# Designing an antibody Fv against a small nuclear ribonucleoprotein

The target is a small nuclear ribonucleoprotein from *Nosema bombycis*.

Target sequence (residues written without a prefix): MKLSDIPNVENFLDKKVKIEITGGTVFIGTLKGYDGFVNVVLQNVTKPLYTDSQVVIKGKEIKSLDLIE

Starting Fv (heavy chain H:, light chain L:, each numbered sequentially): VH: QVQLKQSGPGLVQPGGSLSITCTVSGFSLSNHNVHWVRQSPGKGLEWLGVIWFFGSSDYNTPFTSRLSINKDNSKSQVFFKMNSLQSNDTAIYYCARLGSPKTRYLLYWGQGTLVTVSA VL: DIQMTQSPVILSVSPGERVSFSCRASQSVSNYLHWYQQRTNGSPRLLIKYATTLESGIPSRFSGSGSGTDFTLSINSVESEDIADYYCQQSEEPPFTFGAGTKLELK

Modelled complex:
């Protein structure tokens, strides 16, 4: 995923987002940081179940990133 | 003002290890990635890897078995270590930073560290 | 890996002439293409970011054009201080890759 694919991502900081990655896994958590390659840090991850409360997701693996808050 | 300052030049014997410290000022390592690039006569400019703002590192494939990049955010230092050097590892090694966290171009460069692997 | 091909290897021009540097990517890099100048004993210096955008502090005689796979750096009137090597670099995807460079010489 490119940063140009989500032009409003700055407005998603500290909000709940849904991220689908390659392979179909879906993450739900609070967006705490990102960079120009769409590497992201999520906190308070509630999905998938039994996942660490903080997760780093590489931008190359991201298929979609959506605000759900 | 953004600066990246590298530790001085090195002479390494074949099979030896290289350690370079990149000390940064004017920005926080918790908010910025730091890239490493070398320049050699044989391969020119070559991207080696990156340490991400969140603390993980990625390496260019030829270097994954012998390159380690770490940092200490509180000391504003990035540590570059490469093992098993050979003569074709003779190069100038640079640390570099993007223009901002969200950009993709290398704007700020260290002064370079000449590393010579003696025959 | 995305290969970056620069041509020619050497450009030899007179002061005041227009010169163009070519860079071609083995696959599309969109606009994630950057141009650097490197003088003798210097670190790389960013000239053009995102194919066409002039970096702050760079003289307006430098310009960049192209997108996708074919890119050009131009100097509309070469000055003696422009003697250097010039590199393109893609940042579409890791590993980020550089061209082999073009050396600019003055006659």
């Amino acid at each position: 995923m490119k940063l140009s694919d989500i032009p409003n991502v700055e407005n998603f900081l500290d909000k709940k987002v849904k991220i689908e990655i390659t392979g179909g896994t879906v993450f739900i958590g609070t967006l705490k940081g990102y960079d120009g390659f769409v590497n992201v840090v999520l906190q308070n991850v509630t999905k998938p179940l039994y996942t660490d409360s903080q997760v780093v997701i590489k931008g190359k693996e991201i298929k979609s990133l959506d605000l759900i808050e | 003002q953004v600066q990246l300052k590298q530790s001085g030049p090195g002479l390494v014997q074949p099979g030896g290890s290289l350690s370079i410290t990149c000390t940064v000022s004017g920005f926080s390592l918790s908010n910025h990635n730091v890239h490493w690039v070398r320049q050699s006569p044989g391969k020119g400019l070559e991207w080696l890897g990156v340490i991400w703002f969140f603390g993980s590192s990625d390496y260019n494939t030829p270097f994954t078995s012998r390159l380690s990049i770490n940092k200490d955010n509180s000391k504003s230092q990035v540590f570059f270590k490469m093992n098993s050097l050979q003569s074709n590892d003779t190069a100038i090694y640079y640390c570099a930073r993007l223009g901002s966290p969200k950009t993709r171009y290398l704007l700020y460069w260290g002064q370079g560290t000449l590393v010579t692997v003696s025959a | 890996d995305i290969q970056m091909t620069q041509s020619p290897v050497i450009l030899s021009v007179s002061p005041g002439e227009r010169v163009s540097f070519s860079c071609r990517a083995s696959q599309s890099v969109s606009n994630y293409l950057h141009w650097y100048q490197q003088r003798t004993n210097g670190s790389p210096r960013l000239l053009i970011k995102y194919a066409t955008t002039l970096e702050s502090g760079i003289p307006s005689r430098f310009s960049g054009s192209g997108s996708g796979t074919d890119f050009t750096l131009s100097i509309n009137s070469v000055e003696s201080e422009d003697i250097a090597d010039y590199y393109c670099q893609q940042s579409e995807e890791p590993p980020f890759t550089f061209g082999a460079g073009t050396k600019l010489e003055l006659k």

All structures and binding effects here are computed predictions, not measurements.

## H:W52Y + H:K102Y

Is H:W52Y + H:K102Y bad news for binding? No, predicted binding improves greatly, and this mutant becomes the current lead.

In CDR-H2, H:W52 rests against D35, F37 and N39, whereas the smaller tyrosine only grazes D35, N39 and K58. In CDR-H3, H:K102Y gives up a salt bridge to E10 and a hydrogen bond to Y34, laying a ring against Y34 and D35 instead. A ring may suit this strand better than a flexible lysine, but either mutation could supply the gain.

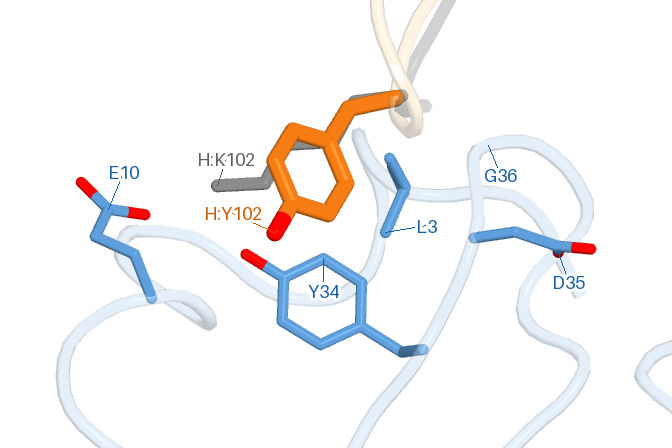
H:K102Y near E10, Y34 and D35, with the old side chain gray, the new one orange and target residues blue. Throughout, dashed lines are the polar contacts of just the one model drawn; the text follows the consensus of the predictions, so the two can differ.

## H:L98K + H:R104Q

Does the Fv bind better with H:L98K + H:R104Q? No, it is predicted to bind far worse.

In the current lead, both CDR-H3 residues meet F37, H:L98 only lightly. The mutant cannot be placed reliably, so its contacts are unknown. Burying a lysine charge beside F37 is one possible cost.

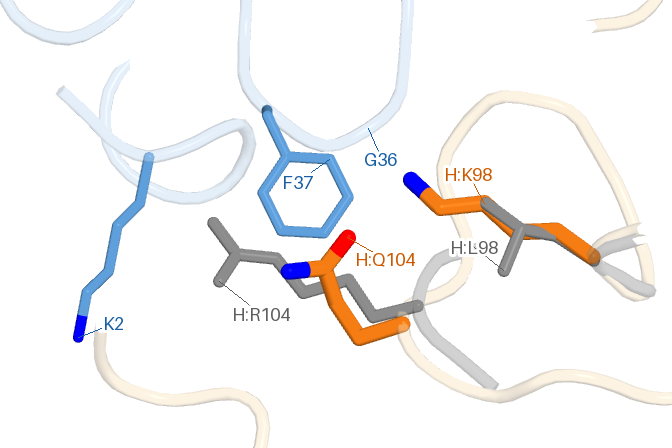
H:L98K + H:R104Q, overlaid on the earlier pose, near K2, G36 and F37.

## H:Y52W + H:R104Y

Does H:Y52W + H:R104Y at least match the current lead? No, its predicted binding falls far short.

Tryptophan returns to CDR-H2, and tyrosine replaces the arginine lying against F37. No dependable bound structure emerges, so contacts cannot show which mutation is responsible.

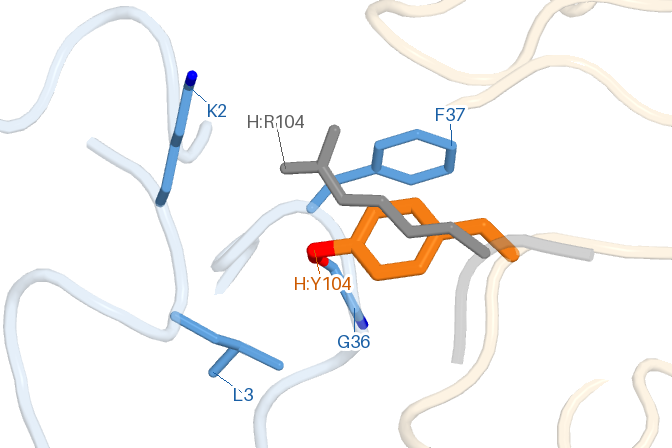
H:R104Y beside K2, L3, G36 and F37.

## L:P94V

Does L:P94V hurt binding? No, it is predicted to help, and it joins the current lead.

Neither proline nor valine at this CDR-L3 position touches the target consistently, so contacts do not explain the gain. Releasing proline's backbone constraint might let the loop settle differently.

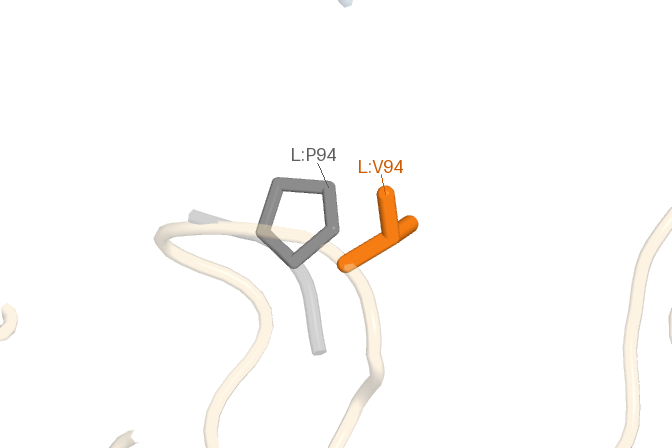
L:P94V, with no target residue close enough to draw.

## H:L98D + L:S30H

Is binding stronger with H:L98D + L:S30H? No, it is predicted to be much weaker.

H:L98 brushes F37, and L:S30 in CDR-L1 brushes K2; the mutant's placement is uncertain. Both charges tried at H:98 accompany large losses, suggesting a preference for a nonpolar residue, although neither is tested alone.

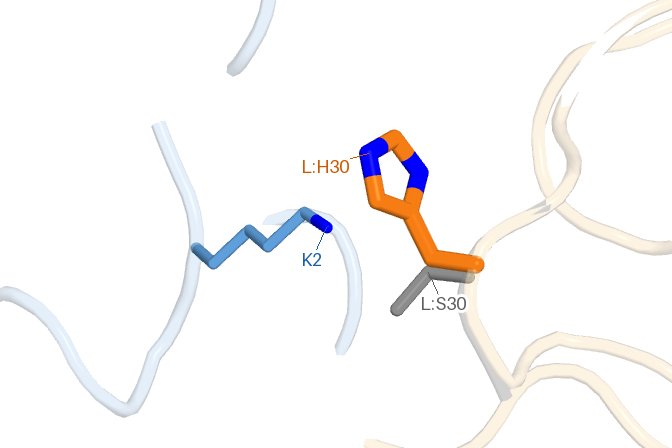
L:S30H, overlaid on the earlier pose, near K2.

## L:E92D

Does L:E92D clear the bar set by the current lead? Yes, it roughly matches it in predicted binding, but is not adopted.

The shorter acid in CDR-L3 keeps the salt bridge to K2, which may be why little changes. H:R104 now also lies close to K2, bringing positive charges together.

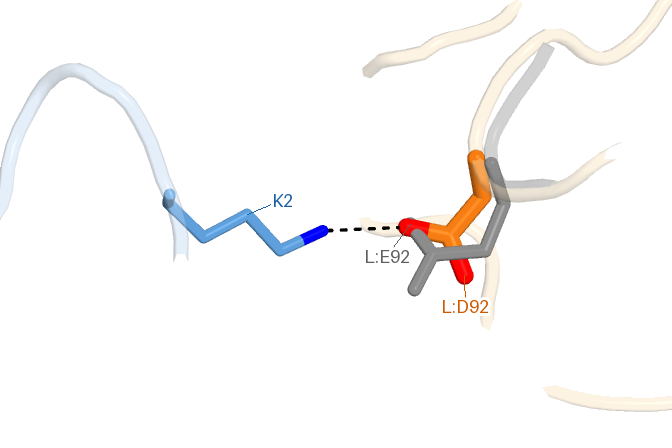
L:E92D beside K2.

## H:R104Y + L:E92D

Is H:R104Y + L:E92D a setback? No, predicted binding improves, and both mutations enter the current lead.

Where H:R104 leans on F37, tyrosine spreads across K2, G36 and F37 and hydrogen-bonds to the backbone of L3 and G36. H:Y102 now reaches L3 too. L:D92 retains the salt bridge to K2 and adds a backbone hydrogen bond to it.

Since L:E92D alone changes little, the tyrosine probably drives the gain in this setting, perhaps by covering more surface and removing a positive charge near K2. Its earlier pairing with H:Y52W shows how much accompanying mutations matter.

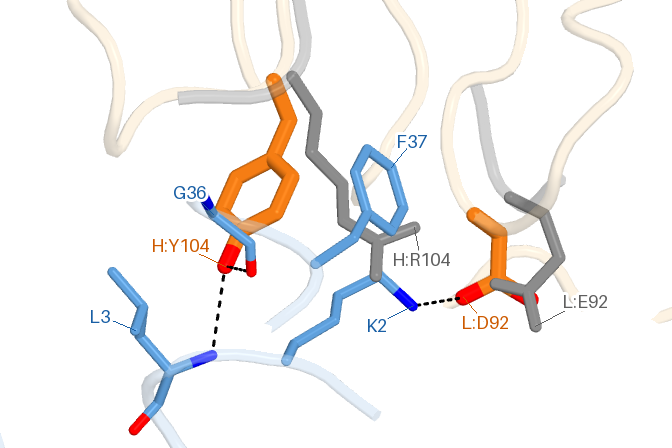
H:R104Y + L:E92D beside K2, L3, G36 and F37.

## H:N33Y + L:Y32S

Does H:N33Y + L:Y32S improve binding? No, the prediction is far worse.

H:N33 in CDR-H1 hydrogen-bonds to D35, while L:Y32 in CDR-L1 lies against K2. The mutant yields no trustworthy complex. Tyrosine might crowd D35, and serine might be too small to support K2.

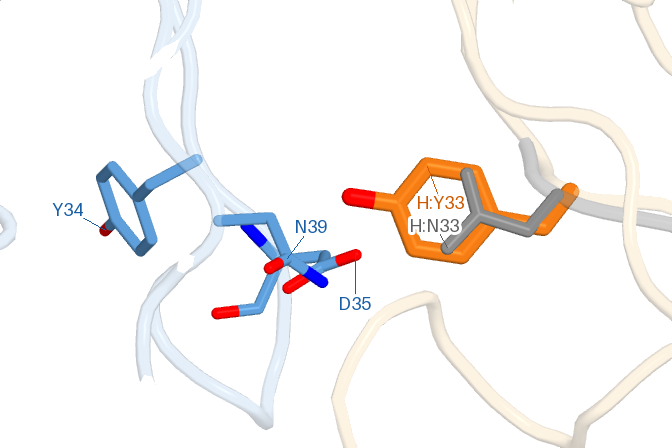
H:N33Y, overlaid on the earlier pose, near Y34, D35 and N39.

## H:N33K

Is H:N33K at least as good as the current lead? No, its computed binding is far poorer.

Lysine could in principle pair with D35, yet this mutant has no reliable placement. The hydrogen bond to D35 probably calls for asparagine's short reach more than for an opposite charge.

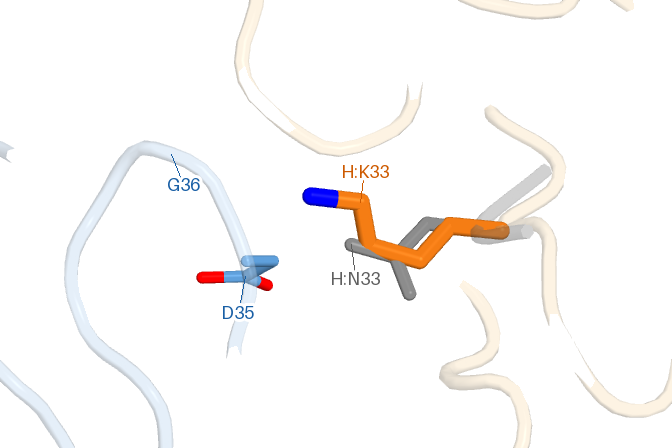
H:N33K, overlaid on the earlier pose, near D35 and G36.

## L:D92E + L:F96L

Is L:D92E + L:F96L bad news? Yes, predicted binding drops sharply.

Glutamate preserves the salt bridge and backbone hydrogen bond to K2. Further along CDR-L3, leucine loses the steady contact that L:F96 makes with F37. That missing aromatic pairing is the likelier cause, though it is not isolated.

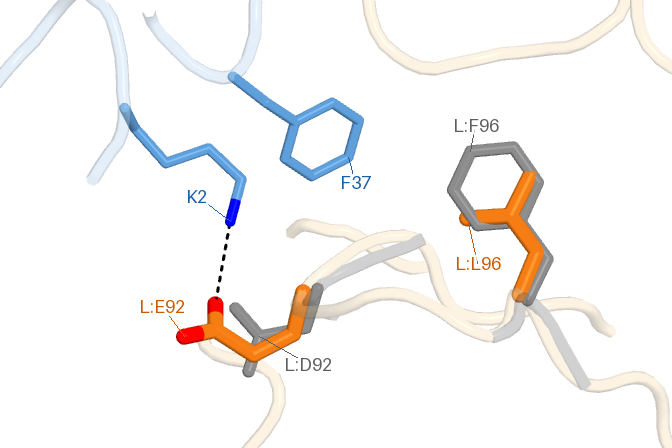
L:D92E + L:F96L beside K2 and F37.

## H:Y52W + H:Y102K

Does the Fv bind better with H:Y52W + H:Y102K? No, restoring these starting residues makes modelled binding far worse.

H:W52 meets F37, and H:K102 regains the E10 salt bridge, keeping Y34 but losing L3 and D35. The pose shifts: H:D58 pairs with K60, H:L98 settles against F37 and H:Y104 against L3. However, H:F53 leaves G33 and Y34, and H:F54 leaves V41. The added contacts apparently cannot replace aromatic packing along the target's strands.

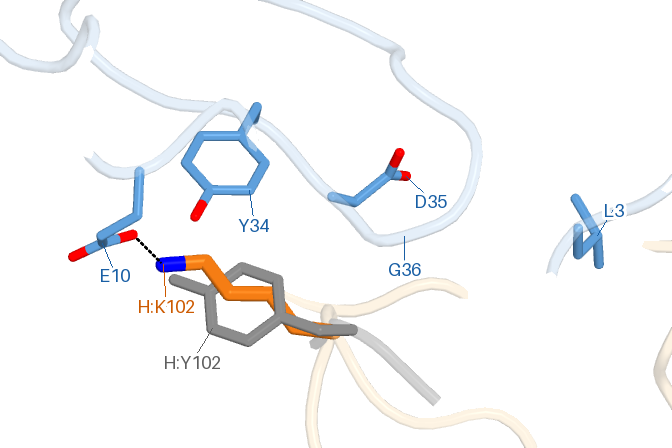
H:Y102K near L3, E10, Y34 and D35.

## H:Y102W + L:D92Y

Does H:Y102W + L:D92Y keep up with the current lead? No, its predicted binding falls short.

Tryptophan maintains the contacts with L3, Y34 and D35 and adds a hydrogen bond to Y34's backbone. L:Y92 keeps the backbone hydrogen bond to K2 but cannot form the salt bridge. Losing that charge pair is a plausible cause, although tryptophan may contribute.

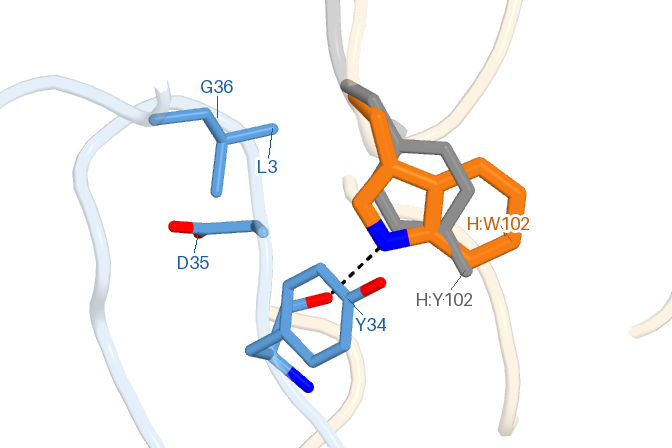
H:Y102W beside L3, Y34, D35 and G36.

## H:F54W + L:Y32H

Does H:F54W + L:Y32H harm binding? Yes, a large loss is predicted.

H:F54 in CDR-H2 nestles among N39, V41, V56 and K58, and L:Y32 supports K2. How the mutant sits is unresolved. Tryptophan may overfill its site, or histidine may offer K2 too little surface.

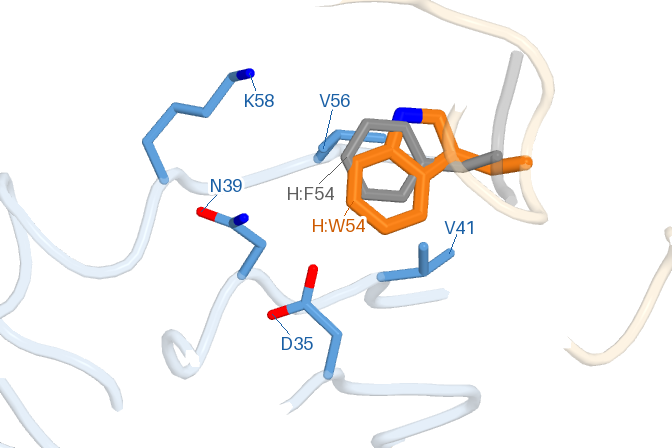
H:F54W, overlaid on the earlier pose, near N39, V41, V56 and K58.

## H:Y104N

Does H:Y104N strengthen binding? No, it is expected to weaken it greatly.

Asparagine still touches G36 but loses tyrosine's packing with K2 and F37 and its hydrogen bonds to the target backbone. H:Y102 also loses L3, while L:V94 gains contact with F37. A small polar side chain seems unable to span this site.

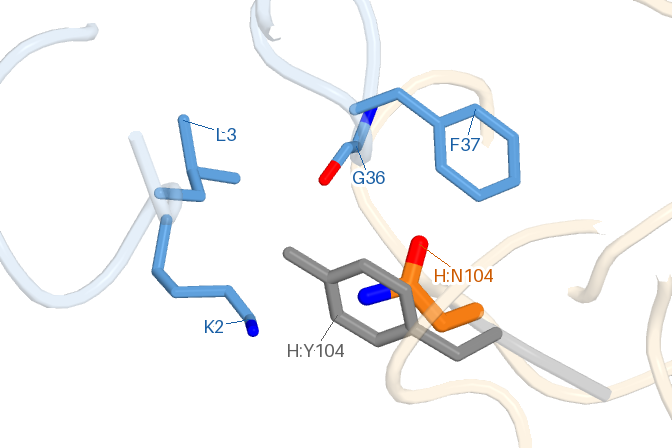
H:Y104N near K2, L3, G36 and F37.

## H:Y52H

Does H:Y52H measure up to the current lead? No, it falls far below in predicted binding.

Tyrosine skims D35, N39 and K58; histidine skims only D35 and N39. Such light contacts do not explain so large a loss.

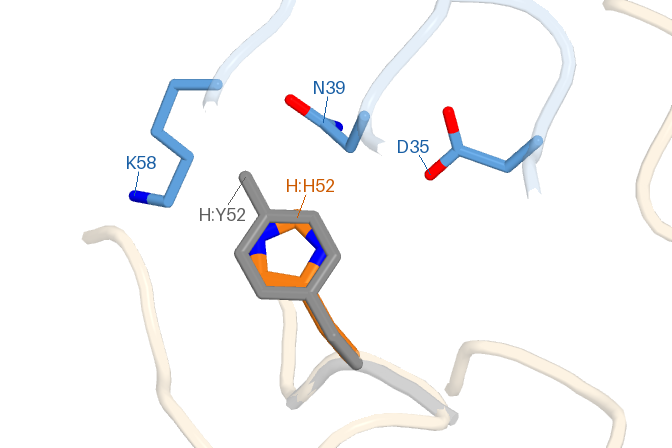
H:Y52H near D35, N39 and K58.

## The resulting design

The best design carries H:W52Y + H:K102Y + H:R104Y + L:E92D + L:P94V. It is predicted to bind far better than the start, with a confidently modelled interface.

Final sequence: VH: QVQLKQSGPGLVQPGGSLSITCTVSGFSLSNHNVHWVRQSPGKGLEWLGVIYFFGSSDYNTPFTSRLSINKDNSKSQVFFKMNSLQSNDTAIYYCARLGSPYTYYLLYWGQGTLVTVSA VL: DIQMTQSPVILSVSPGERVSFSCRASQSVSNYLHWYQQRTNGSPRLLIKYATTLESGIPSRFSGSGSGTDFTLSINSVESEDIADYYCQQSDEVPFTFGAGTKLELK

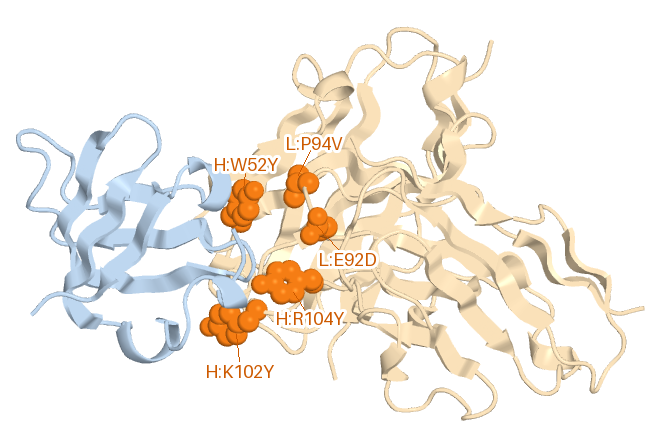
The final complex, with the target pale blue, the Fv pale orange and mutated side chains as orange spheres.

## What this target wants from a binder

The predictions favor aromatic rings along the target's strands: H:F53 on G33, Y34 and V41; H:F54 on N39, V41, V56 and K58; and H:Y102 on Y34 and D35. At the G36–F37 loop they favor H:Y104, which combines packing with hydrogen bonds to the backbone, and L:F96 against F37.

Polar anchors complete the interface: short, neutral H:N33 for D35, acidic H:D58 for K58, and an acid at L:92 for K2, which also rests against L:Y32. H:Y52 and L:V94 are favored despite little direct contact.

The predictions argue against lysine at H:33, histidine at H:52 and asparagine at H:104. Paired mutations also suggest, less firmly, avoiding charge at H:98, extra bulk at H:33, H:52 or H:54, smaller residues at L:32 or L:96, and loss of the acid at L:92.